# Nanobody substitutions against a DUF2237 domain-containing protein

The target is a DUF2237 domain-containing protein, with this sequence: MGQGQNVLGQDLEVCCCAPMTGWYRNGFCQTDVQDRGSHTVCAEMTEEFLLFSRDRGNDLMTPRPEFNFPGLKAGDRWCLCASRWQEAFEAGMAPPVVLQSTEKSALRYVSLADLQAHALPV

Starting nanobody, numbered sequentially along the chain: EVQLVESGGGLVQPGGSLRLSCAASGFTFEHYSMSWVRQAPGKGLEWVATIDHFTKITDYVDSVKGRFTISRDNAKKSLYLQMNSLRAEDTAVYYCAAINEDVARNGLYFDYRGQGTLVTVSS

Predicted starting complex, target first:
Amino acid sequence: MGQGQNVLGQDLEVCCCAPMTGWYRNGFCQTDVQDRGSHTVCAEMTEEFLLFSRDRGNDLMTPRPEFNFPGLKAGDRWCLCASRWQEAFEAGMAPPVVLQSTEKSALRYVSLADLQAHALPV
Amino acid sequence: EVQLVESGGGLVQPGGSLRLSCAASGFTFEHYSMSWVRQAPGKGLEWVATIDHFTKITDYVDSVKGRFTISRDNAKKSLYLQMNSLRAEDTAVYYCAAINEDVARNGLYFDYRGQGTLVTVSS
């Protein structure tokens, strides 16, 4: 996997390896043209967001072994689909994000200012 | 019971057009990103197009860009594929599909898929 850029214009950093996240399940929020969901926003799960997301048809808590998806709990970091982060943001339910680990193409769906407003402290 | 029922397939000459429809029931349609996928004779499934549930941003496989248009009508619980400038290589069974995109990984999987409608492009 070549190294991509984050939303700050820097080298993309790892999002999480436990759980192993990303479109390629390699810990990075890397994407390609076949990644229809744009798994580019490195977000730290909150219970509030997980429940909101399930109610909106995006159940992130139930394991799906066929997708190598472990099921998430509060505190886990995951490369979220950018439109799902945007949906949560507009509802006041967006989880915090790790800017250094959020891939630049997320900006097709979300603004940098909105991501910065929810950035985890460095 | 979840149902996805495709219609609008048929025999068409190269350069022709078809409009596929998919009627959805048994789930909250507007919560799902929706895709068209196809299977050519003797081949595996190929993703064709997706429309996002929230932003409505659309994406297409390169071979159909500029020729196919995906759309949805949430009030009618329906998904559409307008296919123009059809070519012989577009011959396939076309399926309407829904998937929770966040759980997806590189590979082709669905939560729900219809039974398909056959499109044949032949002289």

All structures here are model-generated, and the effects on binding are predicted from them rather than measured.

## A to G at position 104

Changing A to G at position 104, in CDR3, leaves predicted affinity about the same. The backbone hydrogen bond from this position switches from target H39 to target R25, and binder D102 loses its own backbone bond to H39. Glycine's flexibility may let the loop trade bonds at little cost. The starting nanobody remains the working design.

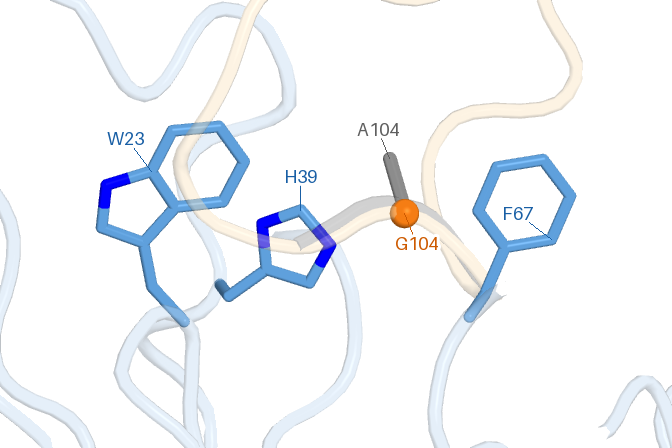
A to G at position 104, with the old side chain in gray, the new residue in orange and target W23, H39 and F67 in blue. The close-ups each come from a single predicted structure, whose polar contacts are dashed; the text counts only contacts that most of the models share.

## V to I at position 103

With V to I at position 103, in CDR3, the modelled interface is essentially unchanged. Both residues lie against target R64, F67 and F69 and make a backbone hydrogen bond to target R25. The extra carbon finds no new partner on this largely aromatic patch, and valine stays.

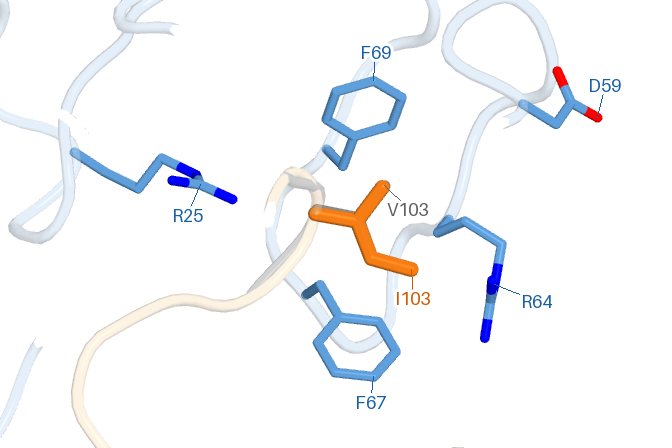
V to I at position 103, beside target R25, R64, F67 and F69.

## H to K at position 53

The mutant with H to K at position 53, in CDR2, is predicted to bind far more weakly. Histidine rests against target R84 and hydrogen-bonds to both R84 and E87 on a target helix. Lysine still touches R84 but loses these bonds and brings its positive charge close to the arginine. Binder T55 also loses contact with target S83. Lost bonding and repulsion probably both contribute, and H53 is retained.

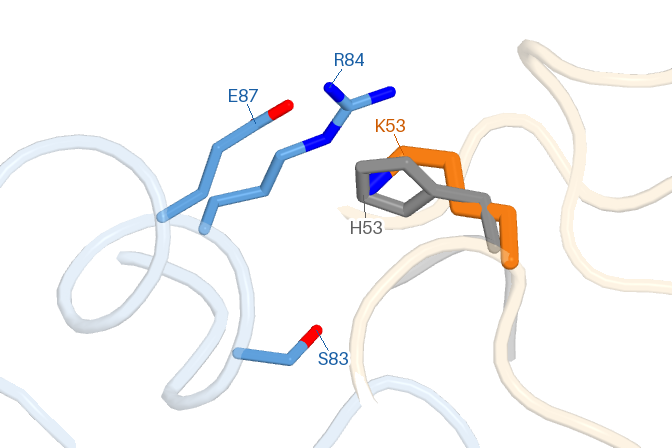
H to K at position 53, with target S83, R84 and E87.

## T to Y at position 55

Predicted affinity decreases with T to Y at position 55, also in CDR2. Threonine fits against target S83 and Y109, whereas tyrosine lies on target Q86. Binder D52 loses its hydrogen bond to S83, and target R108 loses its contact with binder I57 and its salt bridge with binder D59. The large ring seems to displace CDR2, which a new bond from binder Y109 to target R64 does not offset. The substitution is dropped.

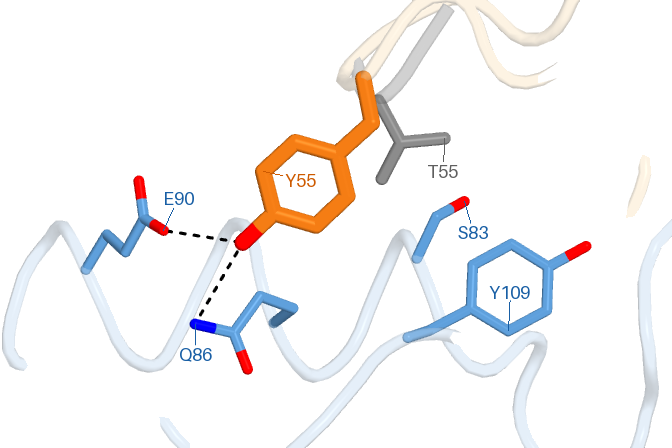
T to Y at position 55, among target S83, Q86, E90 and Y109.

## F to M at position 54

The modelled interface deteriorates with F to M at position 54. The CDR2 phenylalanine spreads across Q86, E87 and E90 of the target helix, while methionine reaches only E87. Contacts shift elsewhere too: binder E101 gains one with target C81, for example, and binder D102 loses its backbone bond to target H39. A narrow, flexible chain probably covers the helix less well than a flat ring. The working design keeps F54.

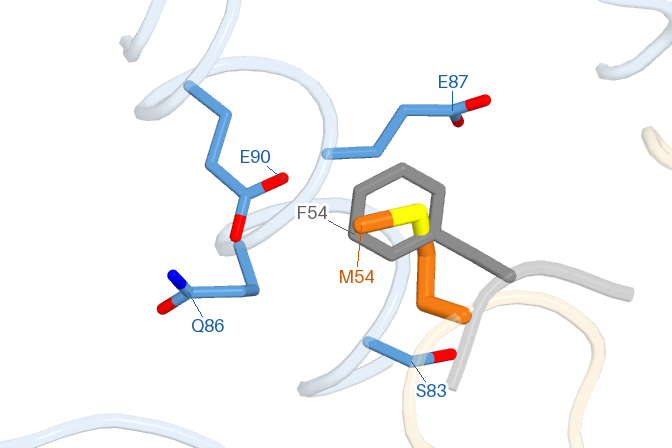
F to M at position 54, against target Q86, E87 and E90.

## F to S at position 54

F to S at position 54 is expected to give a weaker binder. Serine makes no stable contact with the target, and the hydrogen bonds from binder D52 to target S83 and from binder H53 to target R84 disappear. New bonds from binder H31 to target D55 and R56 do not make up the loss. Together with the methionine mutant, this suggests that the broad ring helps seat CDR2, and phenylalanine stays.

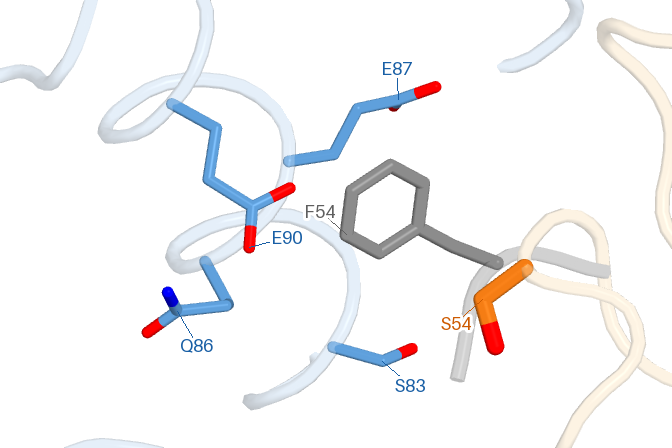
F to S at position 54, with target S83, Q86, E87 and E90.

## D to Q at position 52

Predicted binding is weaker after D to Q at position 52, in CDR2. Glutamine preserves aspartate's hydrogen bond to target S83, adds another to the backbone of target R36 and touches target Y109. These apparent gains do not explain the result. Aspartate is kept.

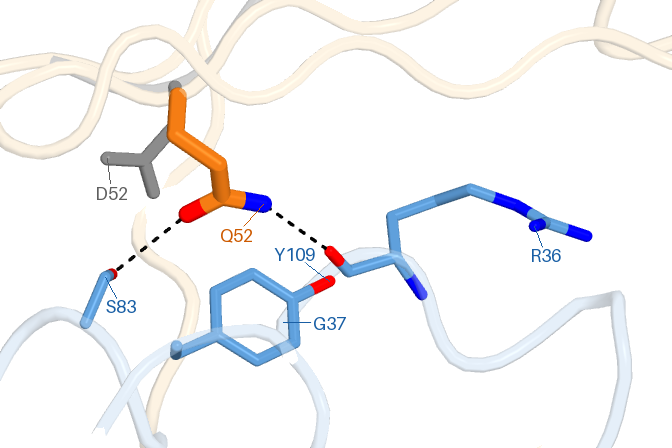
D to Q at position 52, near target R36, G37, S83 and Y109.

## N to S at position 100

N to S at position 100, in CDR3, makes little difference to predicted affinity. Asparagine sits against target N58 and hydrogen-bonds to it, while the shorter serine only grazes target G57 and N58. Elsewhere, binder D59 gains a salt bridge with target R36. Either this compensates or the asparagine's bond contributes little. The working design is unchanged.

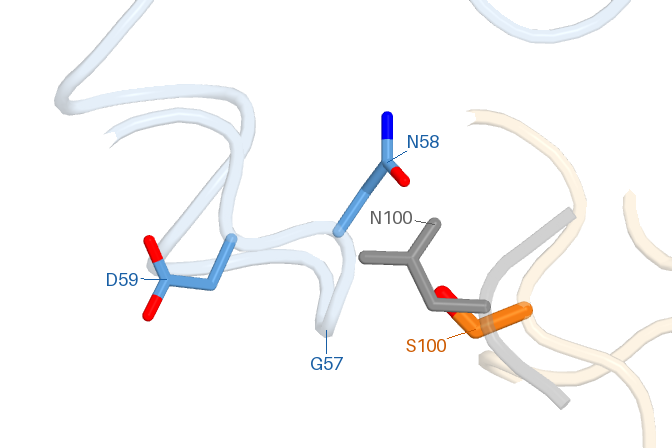
N to S at position 100, next to target G57 and N58.

## R to E at position 105

The mutant with R to E at position 105, in CDR3, is predicted to bind about as tightly as the working design. Both side chains lie along target R25 and F67, and glutamate also contacts and hydrogen-bonds to target N68. A negative charge might seem better suited to the neighbourhood of R25, but charge appears to matter little here. Arginine stays.

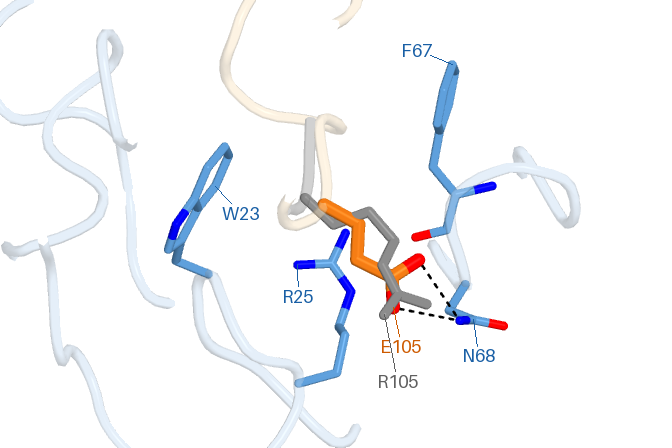
R to E at position 105, with target R25, F67 and N68.

## H to E at position 53

Predicted affinity decreases sharply with H to E at position 53. The mutant cannot be placed reliably on the target, so there are no new contacts to interpret. Since lysine also fares badly, a reasonable inference is that the oppositely charged target R84 and E87 suit a neutral ring that can both donate and accept hydrogen bonds. The working design keeps histidine.

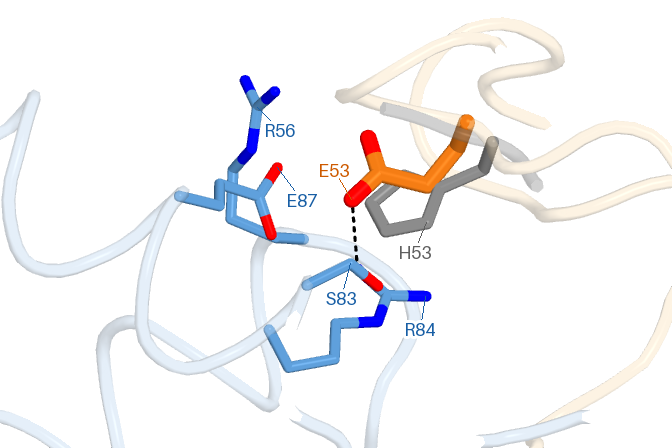
H to E at position 53, shown with target R56, S83, R84 and E87.

## Y to D at position 109

Y to D at position 109 of the binder, in CDR3, weakens predicted binding. Aspartate still touches target F67, as tyrosine does, but the backbone bonds from binder V103 to target R25 and from binder A104 to target H39 are lost. A small charged group is a poor partner for a phenyl ring, and tyrosine may also support the shape of the loop. The substitution is not kept.

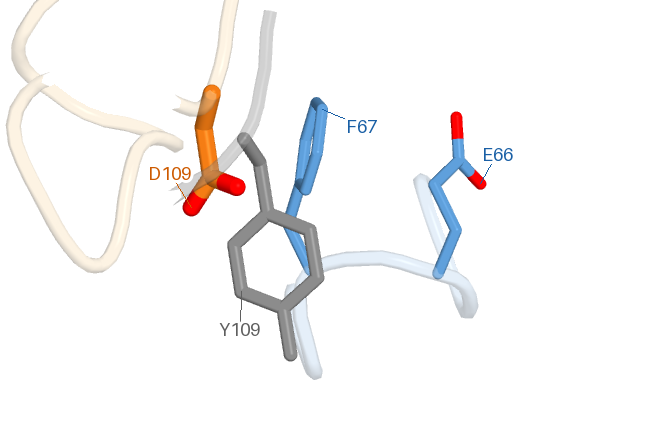
Y to D at binder position 109, beside target E66 and F67.

## E to Y at position 101

With E to Y at position 101, in CDR3, the modelled interface improves. Glutamate offers only a backbone hydrogen bond to target H39. Tyrosine preserves it and lays its ring against R36 and G37 in a target loop. Glycine leaves the backbone exposed to a flat side chain, and this added coverage probably outweighs the loss of binder A104's bond to H39. This mutant becomes the working design.

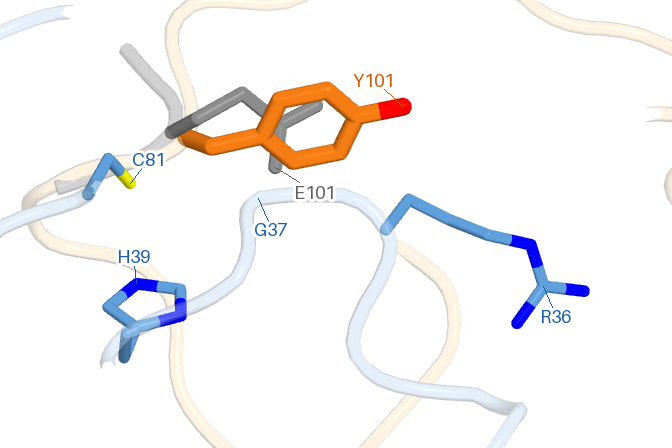
E to Y at position 101, with target R36, G37, H39 and C81.

## H to L at position 31

The mutant with H to L at position 31, in CDR1, is expected to be a weaker binder than the new working design. Leucine retains the contact with target R56 and the backbone bond to target R84, but loses histidine's contact with target G57. A flat, polar ring may suit this loop better than a branched hydrocarbon. H31 is retained.

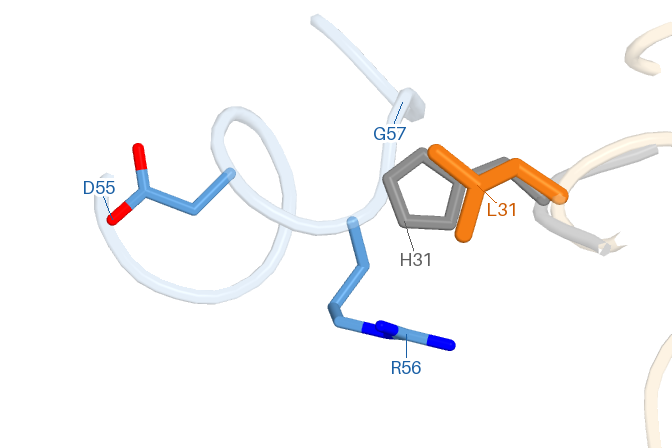
H to L at position 31, near target D55, R56 and G57.

## G to P at position 107

Predicted affinity increases with G to P at position 107, in CDR3. Glycine hardly reaches target W23, whereas proline sits against both W23 and target Q34. Proline rings often stack well on tryptophan, and the restricted backbone may also steady the loop. P107 joins Y101 in the working design.

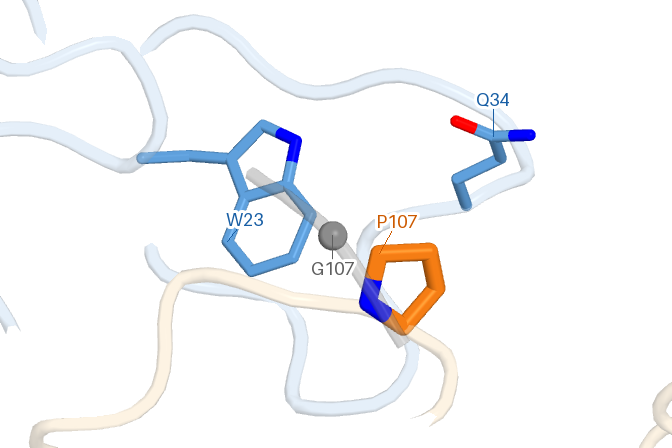
G to P at position 107, alongside target W23 and Q34.

## D to E at position 102

After D to E at position 102, in CDR3, the nanobody is predicted to bind more tightly. Glutamate keeps aspartate's hydrogen bonds to target H39, N58 and the C81 backbone, along with its contacts with target N58, L60 and C81. It also reaches target L80, which aspartate touches in the starting nanobody but not in the working design. Elsewhere, binder T55 gains contact with target Q86, and binder N100 sits less closely against N58. The longer chain plausibly fills the site better with the same polar end, and E102 is carried forward.

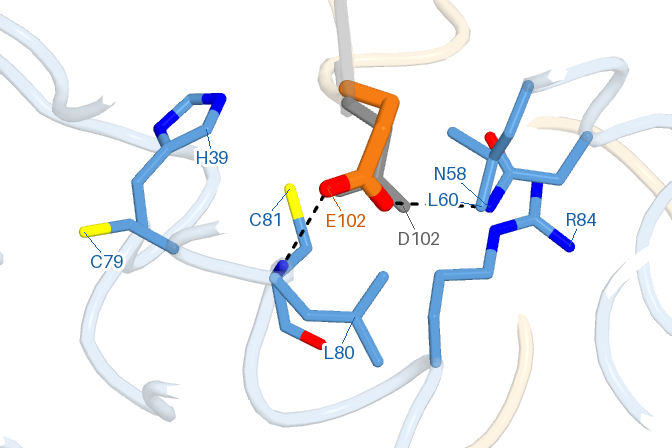
D to E at position 102, among target H39, N58, L60, L80 and C81.

## Y to F at position 101

Predicted binding holds steady with Y to F at position 101. Phenylalanine covers target R36 and G37 and makes the backbone bond to target H39 just as tyrosine does. This suggests that the earlier gain comes from the ring and that the hydroxyl is dispensable. Tyrosine remains in the working design.

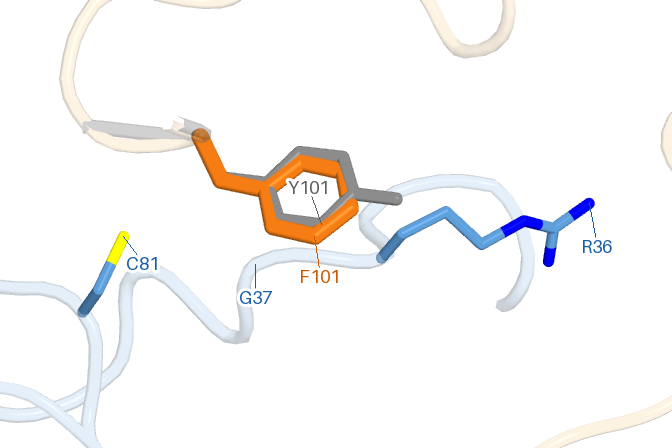
Y to F at position 101, against target R36, G37 and C81.

## N to S at position 106

N to S at position 106, in CDR3, has no appreciable effect on predicted affinity. Although asparagine contacts target W23 and Y24 in the starting nanobody, it only brushes W23 in the working design, and serine does the same. Binder P107 loses its close contact with W23 at no evident cost, so proline's benefit may not depend on that contact alone. Asparagine stays.

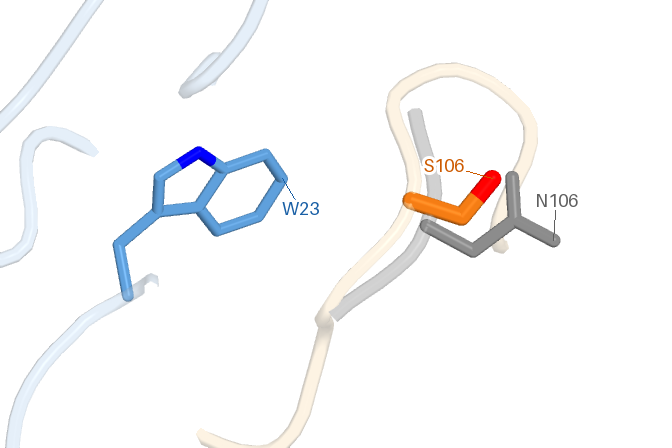
N to S at position 106, beside target W23.

## The final design

The best design combines E to Y at position 101, D to E at position 102 and G to P at position 107. Its interface is modelled with confidence, and it is predicted to bind far more tightly than the starting nanobody.

Final sequence: EVQLVESGGGLVQPGGSLRLSCAASGFTFEHYSMSWVRQAPGKGLEWVATIDHFTKITDYVDSVKGRFTISRDNAKKSLYLQMNSLRAEDTAVYYCAAINYEVARNPLYFDYRGQGTLVTVSS

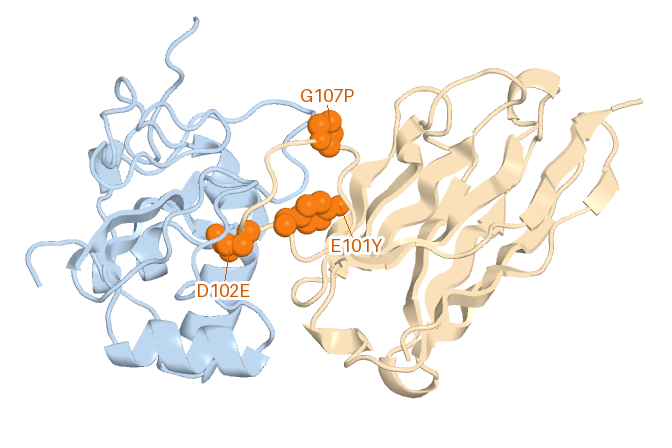
The whole final complex, with the target in pale blue, the binder in pale orange and the side chains that differ from the start as orange spheres.

## What the target wants from a binder

On the target's helices, the predictions favor the original CDR2: histidine at 53 between target R84 and E87, a broad aromatic ring at 54 over target Q86, E87 and E90, compact threonine at 55 and aspartate at 52. Binder I57 and D59 contact target R108, though neither is varied. In CDR1, histidine is preferred to leucine at 31.

On the target's loops and strands, the predictions favor CDR3 side chains that add coverage while preserving their position's hydrogen bonds. These are an aromatic ring at 101 against target R36 and G37, glutamate at 102 reaching target L80 and C81, and proline at 107 beside target W23 and Q34. Binder Y109 is also worth keeping next to target F67. Binder positions 100 and 103 to 106 each tolerate the substitution tried, without gain.

The predictions argue most strongly against lysine or glutamate at binder position 53. They also disfavor a bulky ring at 55, glutamine at 52, and replacing the rings at 31, 54 or 109 with the non-aromatic side chains tried.